# Nanobody substitutions against a P-II family nitrogen regulator

Target, a P-II family nitrogen regulator: MKLIIAIIRPEKLPDVKKALLDADVFRMTASNCIGSGEQKGYLEEYRGVIHEVRLLKKVRLEMAVNDSFVKTTVDAIIQGARTGSIGDGKIFILPLEEAIRIRTGERGVNAIGGASKEASKIQKKKPVEDRSMPGG

Starting nanobody, numbered sequentially: QVQLAESGGGLVQPGGSLRLSCSASGGIFIAYTMGWYRQAPGKQRELVASIFAGKEHATNYADSVKGRFTISRDNVEKRVYLEMNNLKPEDTAVYYCNALKSGVDYWGQGTQVTVSS

Folding the sequences together gives this model.
């Protein structure tokens, strides 16, 4: 299991959402944020070095995915977010120790929405288990 | 690794049409997200259109080309196409085929498209 964090241009959120849905990644959390990067900003001195720092509006996306979906999720985010210009953002991939679905208490792979199936309480009952034949 | 070759560029008048083609060899074609990018002189390379791995209808377009350009893929022939209609002088650029898999990009050599009277 991995936690994927994407920092993207705010205007690209609809395109990234569409690409993720097309890749069968249905669950994500988005938040507004500000961040610094290679784009213009204000000047700041640190340890005697003057450099430019700019905080710009961005969107932070979070998706918990099973390992088999990591590559597909990364490609979908790139498909939706990329313009080719400085400021397109970054994707971070972190190991995820545990996920717990609040509604059901399911853990791990089964707790991750969109990329996992809901647990079914109905397992196929096997008639053989009920068929002890006496004398048979 | 995948290798890409573009064709179909040329000179066309404003309002005209062109169809770009990109052939892919090496690798498993259906596993690649395919795309077209363009770069005009003095400008950064920009995304024009992309089509997601293994899907014919999972497409994304730059706003500047929506309604005029159509990306498609032929998974049997291992080709991706860009149909360009109602071409404008601002569409003039070198167009590059791109293949993306697991965050890794592969690029073709580019084909020139020039829209001029």
């Amino acid at each position: 299991m991995k936690l994927i964090i994407a920092i993207i241009r705010p205007e690209k959120l609809p395109d990234v959402k569409k690409a993720l849905l097309d890749a069968d990644v249905f669950r994500m959390t988005a938040s507004n944020c500000i961040g610094s990067g290679e784009q213009k900003g204000y000047l700041e001195e640190y340890r005697g070095v003057i450099h430019e720092v700019r905080l710009l509006k961005k969107v932070r996306l979070e998706m918990a995915v099973n390992d088999s979906f990591v590559k597909t999720t990364v490609d979908a985010i790139i498909q939706g977010a990329r313009t080719g210009s400085i400021g397109d953002g970054k994707i971070f991939i972190l190991p995820l120790e545990e996920a717990i679905r609040i509604r059901t208490g399911e853990r791990g792979v089964n707790a991750i929405g969109g990329a996992s199936k809901e647990a079914s309480k109905i397992q196929k009952k096997k008639p053989v288990e009920d068929r002890s034949m006496p004398g048979g | 690794q995948v290798q890409l070759a573009e064709s179909g560029g040329g000179l066309v008048q404003p309002g005209g049409s062109l169809r770009l083609s990109c052939s892919a060899s090496g690798g498993i074609f259906i596993a690649y997200t395919m795309g077209w990018y363009r770069q005009a002189p003095g400008k950064q390379r920009e995304l024009v259109a992309s089509i997601f791995a293994g899907k014919e209808h999972a497409t994304n377009y730059a706003d500047s080309v929506k309604g005029r350009f159509t990306i498609s893929r032929d998974n049997v022939e291992k080709r991706v196409y860009l149909e360009m209609n109602n071409l404008k002088p601002e569409d003039t650029a070198v167009y590059y085929c791109n293949a993306l898999k697991s965050g890794v990009d592969y690029w073709g050599q580019g084909t020139q498209v020039t829209v001029s009277s």

All structures and binding effects here came from computation, and none was measured.

## F52→R and A58→K

The predicted effect of F52→R with A58→K, both in CDR2, was strongly negative relative to the starting design. Binder F52 had lain against target A23, T72, D75, A76 and Q79, spanning two helices. Binder A58 had touched target D22 and hydrogen-bonded through its backbone to Q79. The mutant had no reliable pose, perhaps because long, charged chains fitted poorly where a flat ring and a methyl had been.

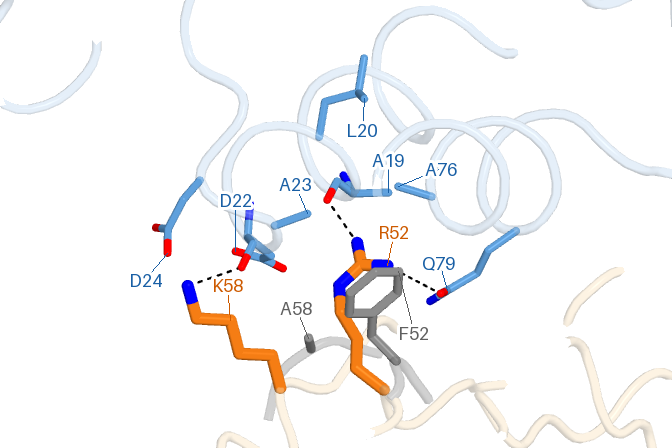
F52→R and A58→K near target D22, A23, A76 and Q79, with old side chains gray, new ones orange and target residues blue. Throughout, dashed lines are the polar contacts of just the one model drawn; the text counts only contacts that most of the models share.

## K55→E and D105→E

Combining K55→E in CDR2 with D105→E in CDR3 had a large negative predicted effect. Binder K55 had formed a salt bridge with target D24 and contacted D22, while binder D105 had paired with target R82. No dependable pose emerged. Glutamate at 55 may have been repelled by the two aspartates, and the longer acid at 105 may have shifted its charge pair.

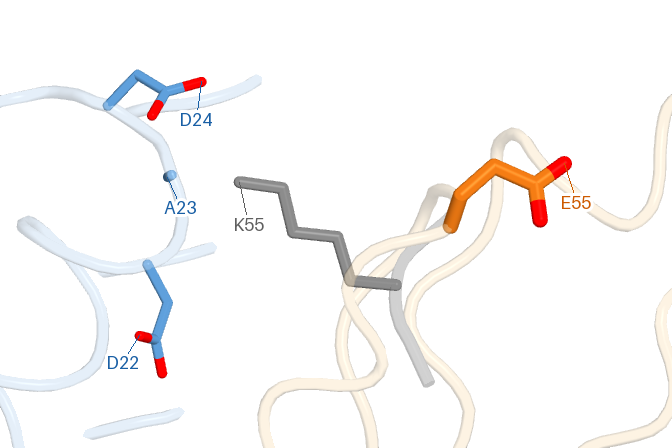
K55→E overlaid on the earlier pose, beside target D22, A23 and D24.

## L100→V and G103→L

With L100→V and G103→L in CDR3, the predicted effect was negative. Binder L100 had rested on target D75 and I78, and the G103 backbone had hydrogen-bonded to target D75. The new pose was uncertain. Valine may have been too short to reach, or leucine too bulky so near the target helix.

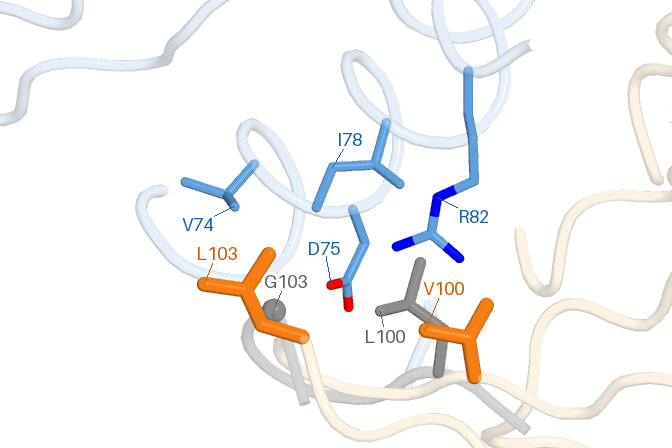
L100→V and G103→L near target V74, D75, I78 and R82.

## I51→R and G103→D

I51→R in CDR2 plus G103→D in CDR3 gave a strongly negative predicted effect. Binder I51 had only grazed target Q79, and this position usually points into a nanobody's core, where a charge is costly. Aspartate at 103 could also have repelled target D75. With no trustworthy pose, both explanations remained conjecture.

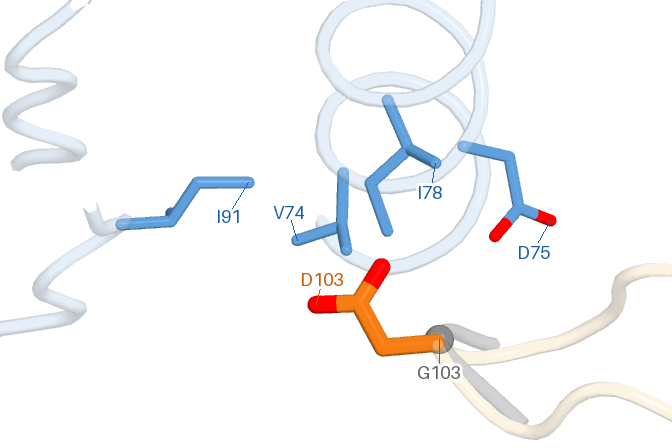
G103→D overlaid on the earlier pose, near target V74, D75, I78 and I91.

## T33→S

The predicted effect of T33→S in CDR1 was positive, and this mutant became the running best. Threonine had pressed against target Q79, whereas serine, one methyl smaller, only brushed it. Binder S50 gained a backbone hydrogen bond to Q79, binder F52 traded target T72 for D22, and binder K55 now bonded to D22 through its own backbone. Removing the methyl may have let CDR2 settle more comfortably.

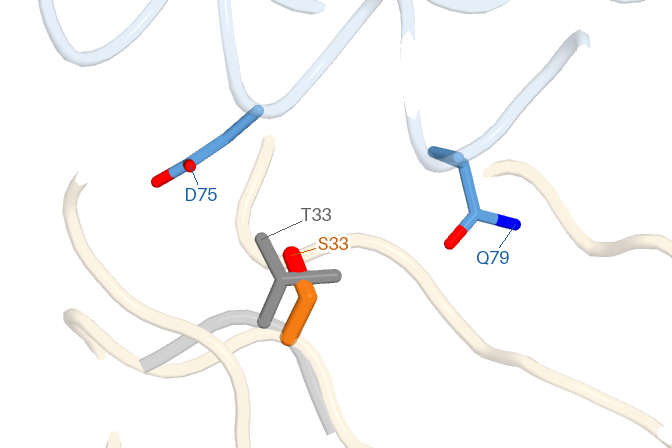
T33→S beside target D75 and Q79.

## K55→E

On the S33 background, K55→E alone had a large negative predicted effect. The lysine had been pairing with target D24 and making a backbone hydrogen bond to D22, and the mutant could not be placed reliably. Charge repulsion was a plausible cause, and this substitution could have accounted for the earlier result with D105→E.

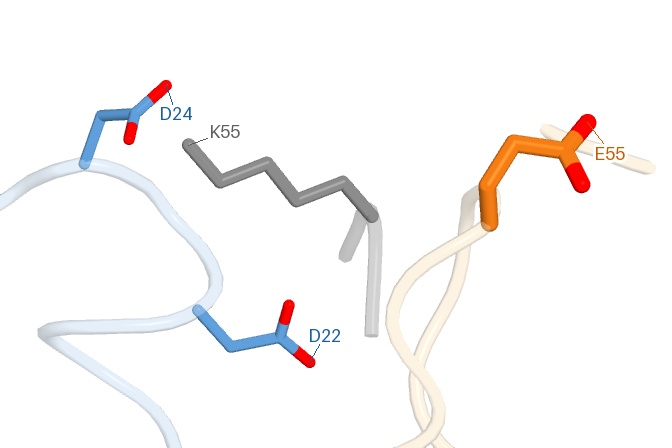
K55→E overlaid on the earlier pose, next to target D22 and D24.

## G54→A and G103→R

For G54→A in CDR2 with G103→R in CDR3, the predicted effect was strongly negative. Binder G54 had just skimmed target D22, and G103 had bonded to target D75. No convincing pose was found, although arginine might seem a natural partner for D75. It may have been too large, or the CDR2 turn may have needed glycine's flexibility.

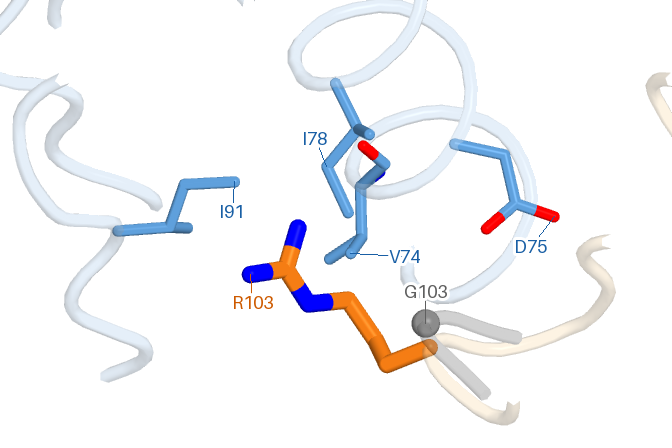
G103→R overlaid on the earlier pose, near target V74, D75, I78 and I91.

## K55→Y

K55→Y in CDR2 produced a strongly negative predicted effect. A neutral ring could not replace the lysine's salt bridge to target D24, and the pose became unreliable. Repulsion therefore seemed only part of the story at binder position 55: this acidic patch apparently suited a flexible, positive side chain.

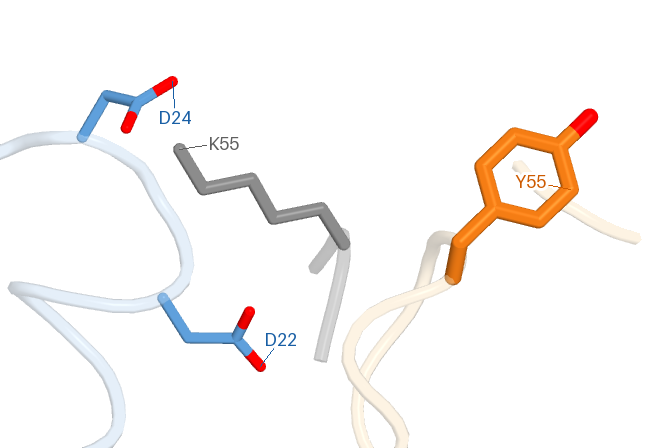
K55→Y overlaid on the earlier pose, beside target D22 and D24.

## F52→L and G54→Y

Together, F52→L and G54→Y in CDR2 had a large negative predicted effect. Binder L52 kept target D22 and Q79 and picked up A19, but lost A23, D75 and A76. Y54 found no lasting partner. Backbone hydrogen bonds from binder S50 to target Q79, and from K55 and E56 to target D22, also disappeared. Leucine may have covered too little surface, or tyrosine may have distorted the turn.

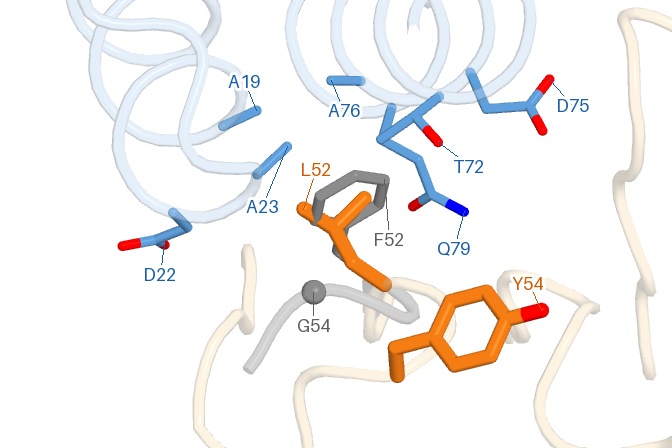
F52→L and G54→Y near target A19, D22, A23, D75, A76 and Q79.

## E56→A and H57→K

E56→A and H57→K in CDR2 had a positive predicted effect, and both joined S33 in the running best. Binder A56 still touched target D22 but lacked the old backbone hydrogen bond, while K57 kept the one histidine had made to D22. Binder S50 and N60 gained bonds to the backbones of target Q79 and G80, respectively, and binder A58 moved from packing against target D22 to A19.

Making the loop more positive plausibly suited the acidic surface, though neither substitution was tested alone. Binder K55 lost its bond to target D22 and its salt bridge to D24, so that particular charge pair appeared dispensable.

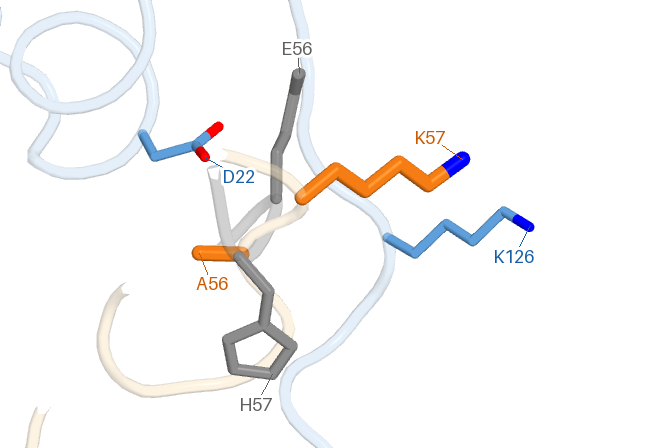
E56→A and H57→K near target D22 and K126, with the old binder overlaid on the new pose.

## G27→Y and K101→Y

The predicted effect of G27→Y in CDR1 with K101→Y in CDR3 was roughly neutral, so neither was kept. Binder position 27 had no persistent target contact either way. Y101 leaned on target K71, whereas the lysine had only brushed D75. Binder A31, K55 and A56 gained backbone hydrogen bonds, but A58 and N60 lost contacts, which may have cancelled the benefit.

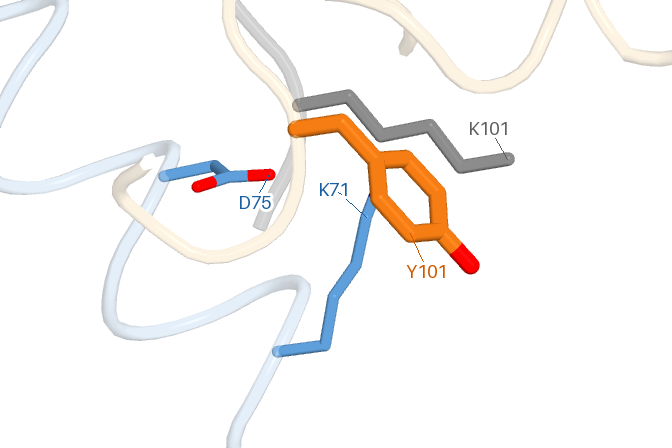
K101→Y beside target K71 and D75.

## L100→H

L100→H in CDR3 had a strongly negative predicted effect. The leucine had made a hydrophobic contact with target I78, and the mutant had no credible pose. A rigid, polar ring was probably a poor match for that aliphatic side chain.

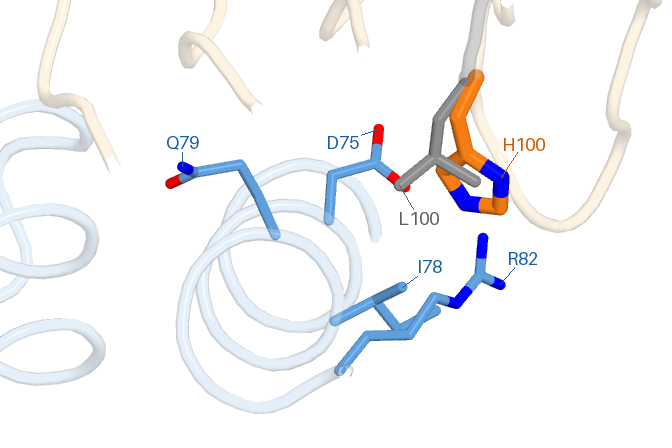
L100→H overlaid on the earlier pose, near target D75, I78, Q79 and R82.

## A58→G

For A58→G in CDR2, the predicted effect was large and negative. The alanine had nestled against target K18 and A19, with its backbone bonded to D22. Deleting just its methyl left the pose uncertain, possibly by opening a gap and loosening the backbone.

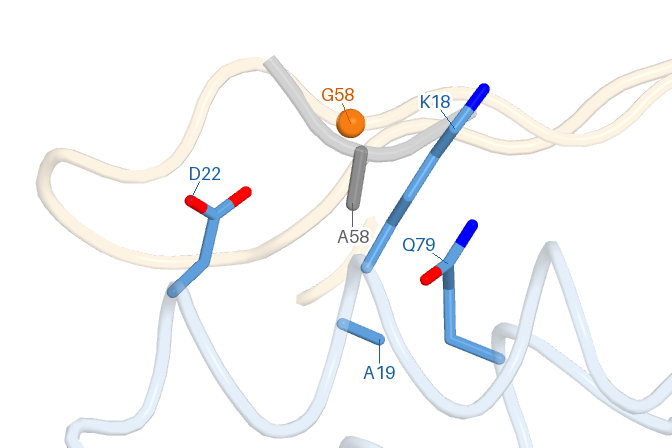
A58→G overlaid on the earlier pose, near target K18, A19, D22 and Q79.

## A53→G and G103→A

A53→G in CDR2 with G103→A in CDR3 gave a positive predicted effect, and both entered the running best. Binder position 53 stayed without a regular target contact, and A103 preserved the backbone hydrogen bond to target D75. Binder K55 and A56 regained backbone bonds to target D22, and A58 touched it again, while S102 lost contact with target K71.

Glycine may have relaxed CDR2, or alanine may have steadied CDR3. Position 103 at least tolerated a methyl, whereas every mutant with something larger there had fared worse.

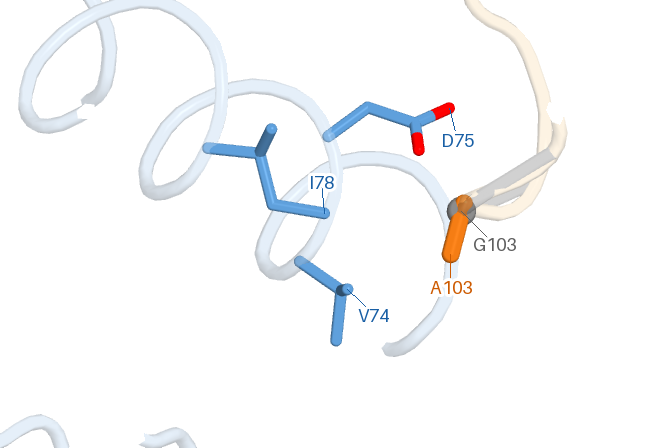
G103→A near target V74, D75 and I78.

## S33→R and K101→R

The predicted effect was strongly negative for S33→R in CDR1 with K101→R in CDR3. By then binder S33 sat against target Q79, while K101 hardly reached target D75. No reliable pose remained. Crowding at 33 seemed the likelier cause, since serine had been favored over threonine there and 101 had accommodated tyrosine.

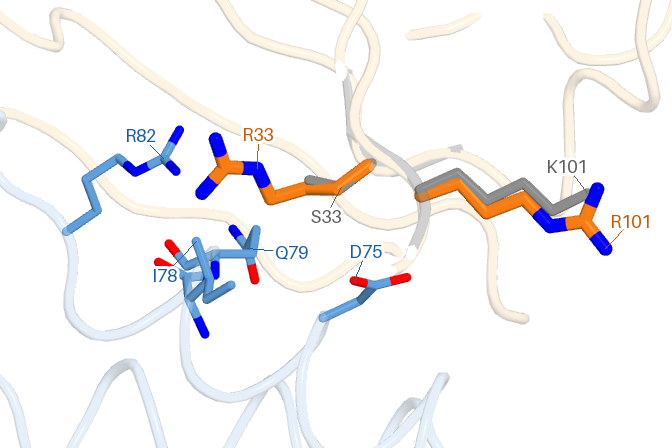
S33→R and K101→R overlaid on the earlier pose, near target D75, I78, Q79 and R82.

## F52→L and L100→I

Pairing F52→L in CDR2 with L100→I in CDR3 had a large negative predicted effect. Binder L52 gained target A19 but gave up A23 and D75. Unlike leucine, I100 only skimmed target I78, along with D75 and R82. Binder K55 and A56 also lost their backbone bonds to target D22. Both substitutions were hydrophobic swaps, suggesting that shape mattered at one or both sites.

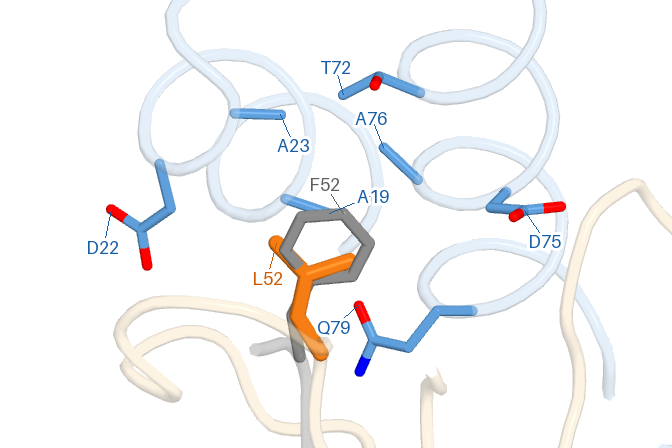
F52→L near target A19, D22, A23, D75, A76 and Q79.

## A58→S

A58→S in CDR2 was negative in its predicted effect. The serine added hydrogen bonds to target D22 and the K18 backbone but lost contact with A19. Binder S50 lost its bond to the backbone of target Q79, and N60 stopped packing against target G80. The new bonds may not have repaid the cost of burying a hydroxyl in a spot sized for a methyl.

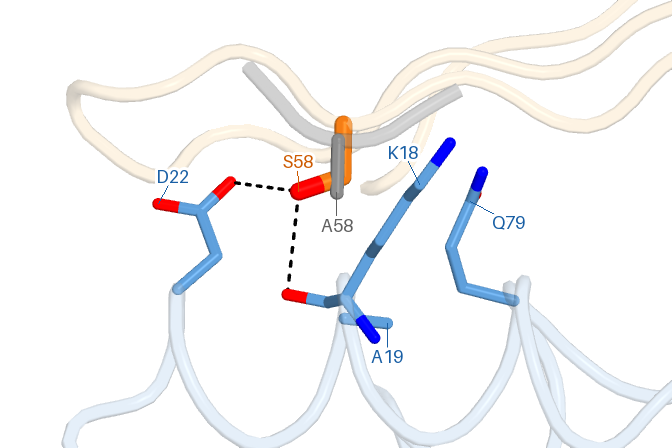
A58→S among target K18, A19, D22 and Q79.

## S50→V and F52→L

S50→V with F52→L, both in CDR2, had a strongly negative predicted effect. Binder S50 had hydrogen-bonded to both the side chain and backbone of target Q79, whereas valine merely rested against it. L52 touched only target A19 and Q79, and binder K55 and A58 lost backbone bonds to target D22. Losing the hydroxyl, the ring or both plausibly loosened the loop's hold.

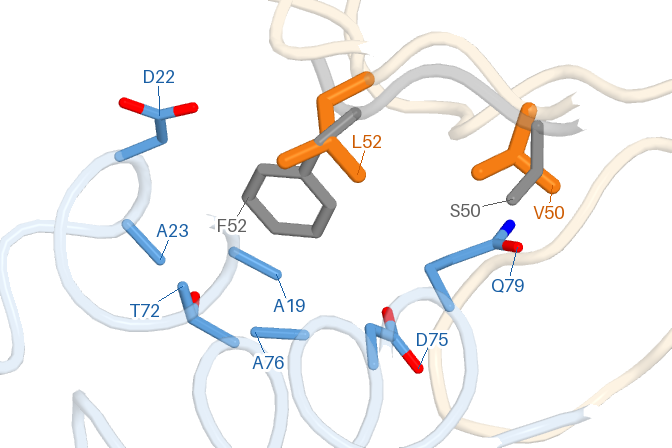
S50→V and F52→L near target A19, D22, A23, D75, A76 and Q79.

## The final design

The overall best carried T33→S, A53→G, E56→A, H57→K and G103→A. Its predicted binding was far better than that of the start, and its interface was modelled with confidence.

Final sequence: QVQLAESGGGLVQPGGSLRLSCSASGGIFIAYSMGWYRQAPGKQRELVASIFGGKAKATNYADSVKGRFTISRDNVEKRVYLEMNNLKPEDTAVYYCNALKSAVDYWGQGTQVTVSS

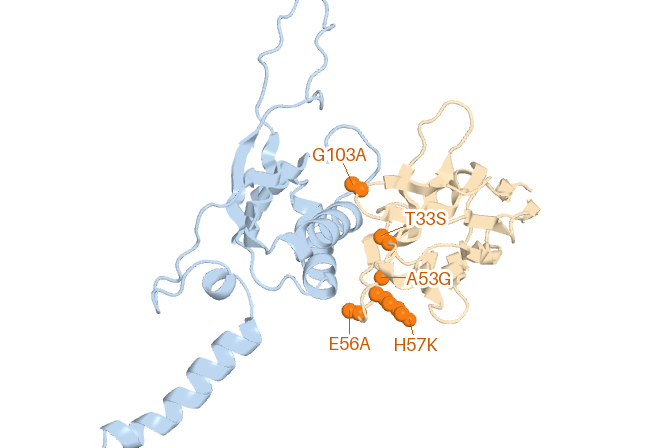
The final complex, with the target pale blue, the binder pale orange and side chains that differ from the start shown as orange spheres.

## What this target wants from a binder

The predictions favored close packing and backbone hydrogen bonds along two target helices. Around target Q79, they favored small polar side chains at binder S33 and S50. A broad aromatic ring at binder F52 bridged the helices, and every mutant replacing it fared much worse, though each carried a second substitution.

Target D22 took backbone bonds from binder residues 55 to 58. The favored loop was positive, with K55 and K57 and no acid at 56, and it had alanine at 58, which beat both glycine and serine. In CDR3, the predictions favored L100 against target I78 and a small residue at 103, whose backbone joined that of S102 in bonding to target D75.

Binder Y37 and D105 held target R82, L47 paired with the backbone of target T83, and N60 bonded to target K12, Q79, G80 and R82. None of these four binder positions was varied alone, so their importance was inferred from contacts.

The predictions argued against an acid or aromatic ring at binder 55, a polar ring at 100, and, less directly, bulk at 33, 58 or 103. Extra hydrogen bonds did not help the modelled binding when they came at the expense of a close fit.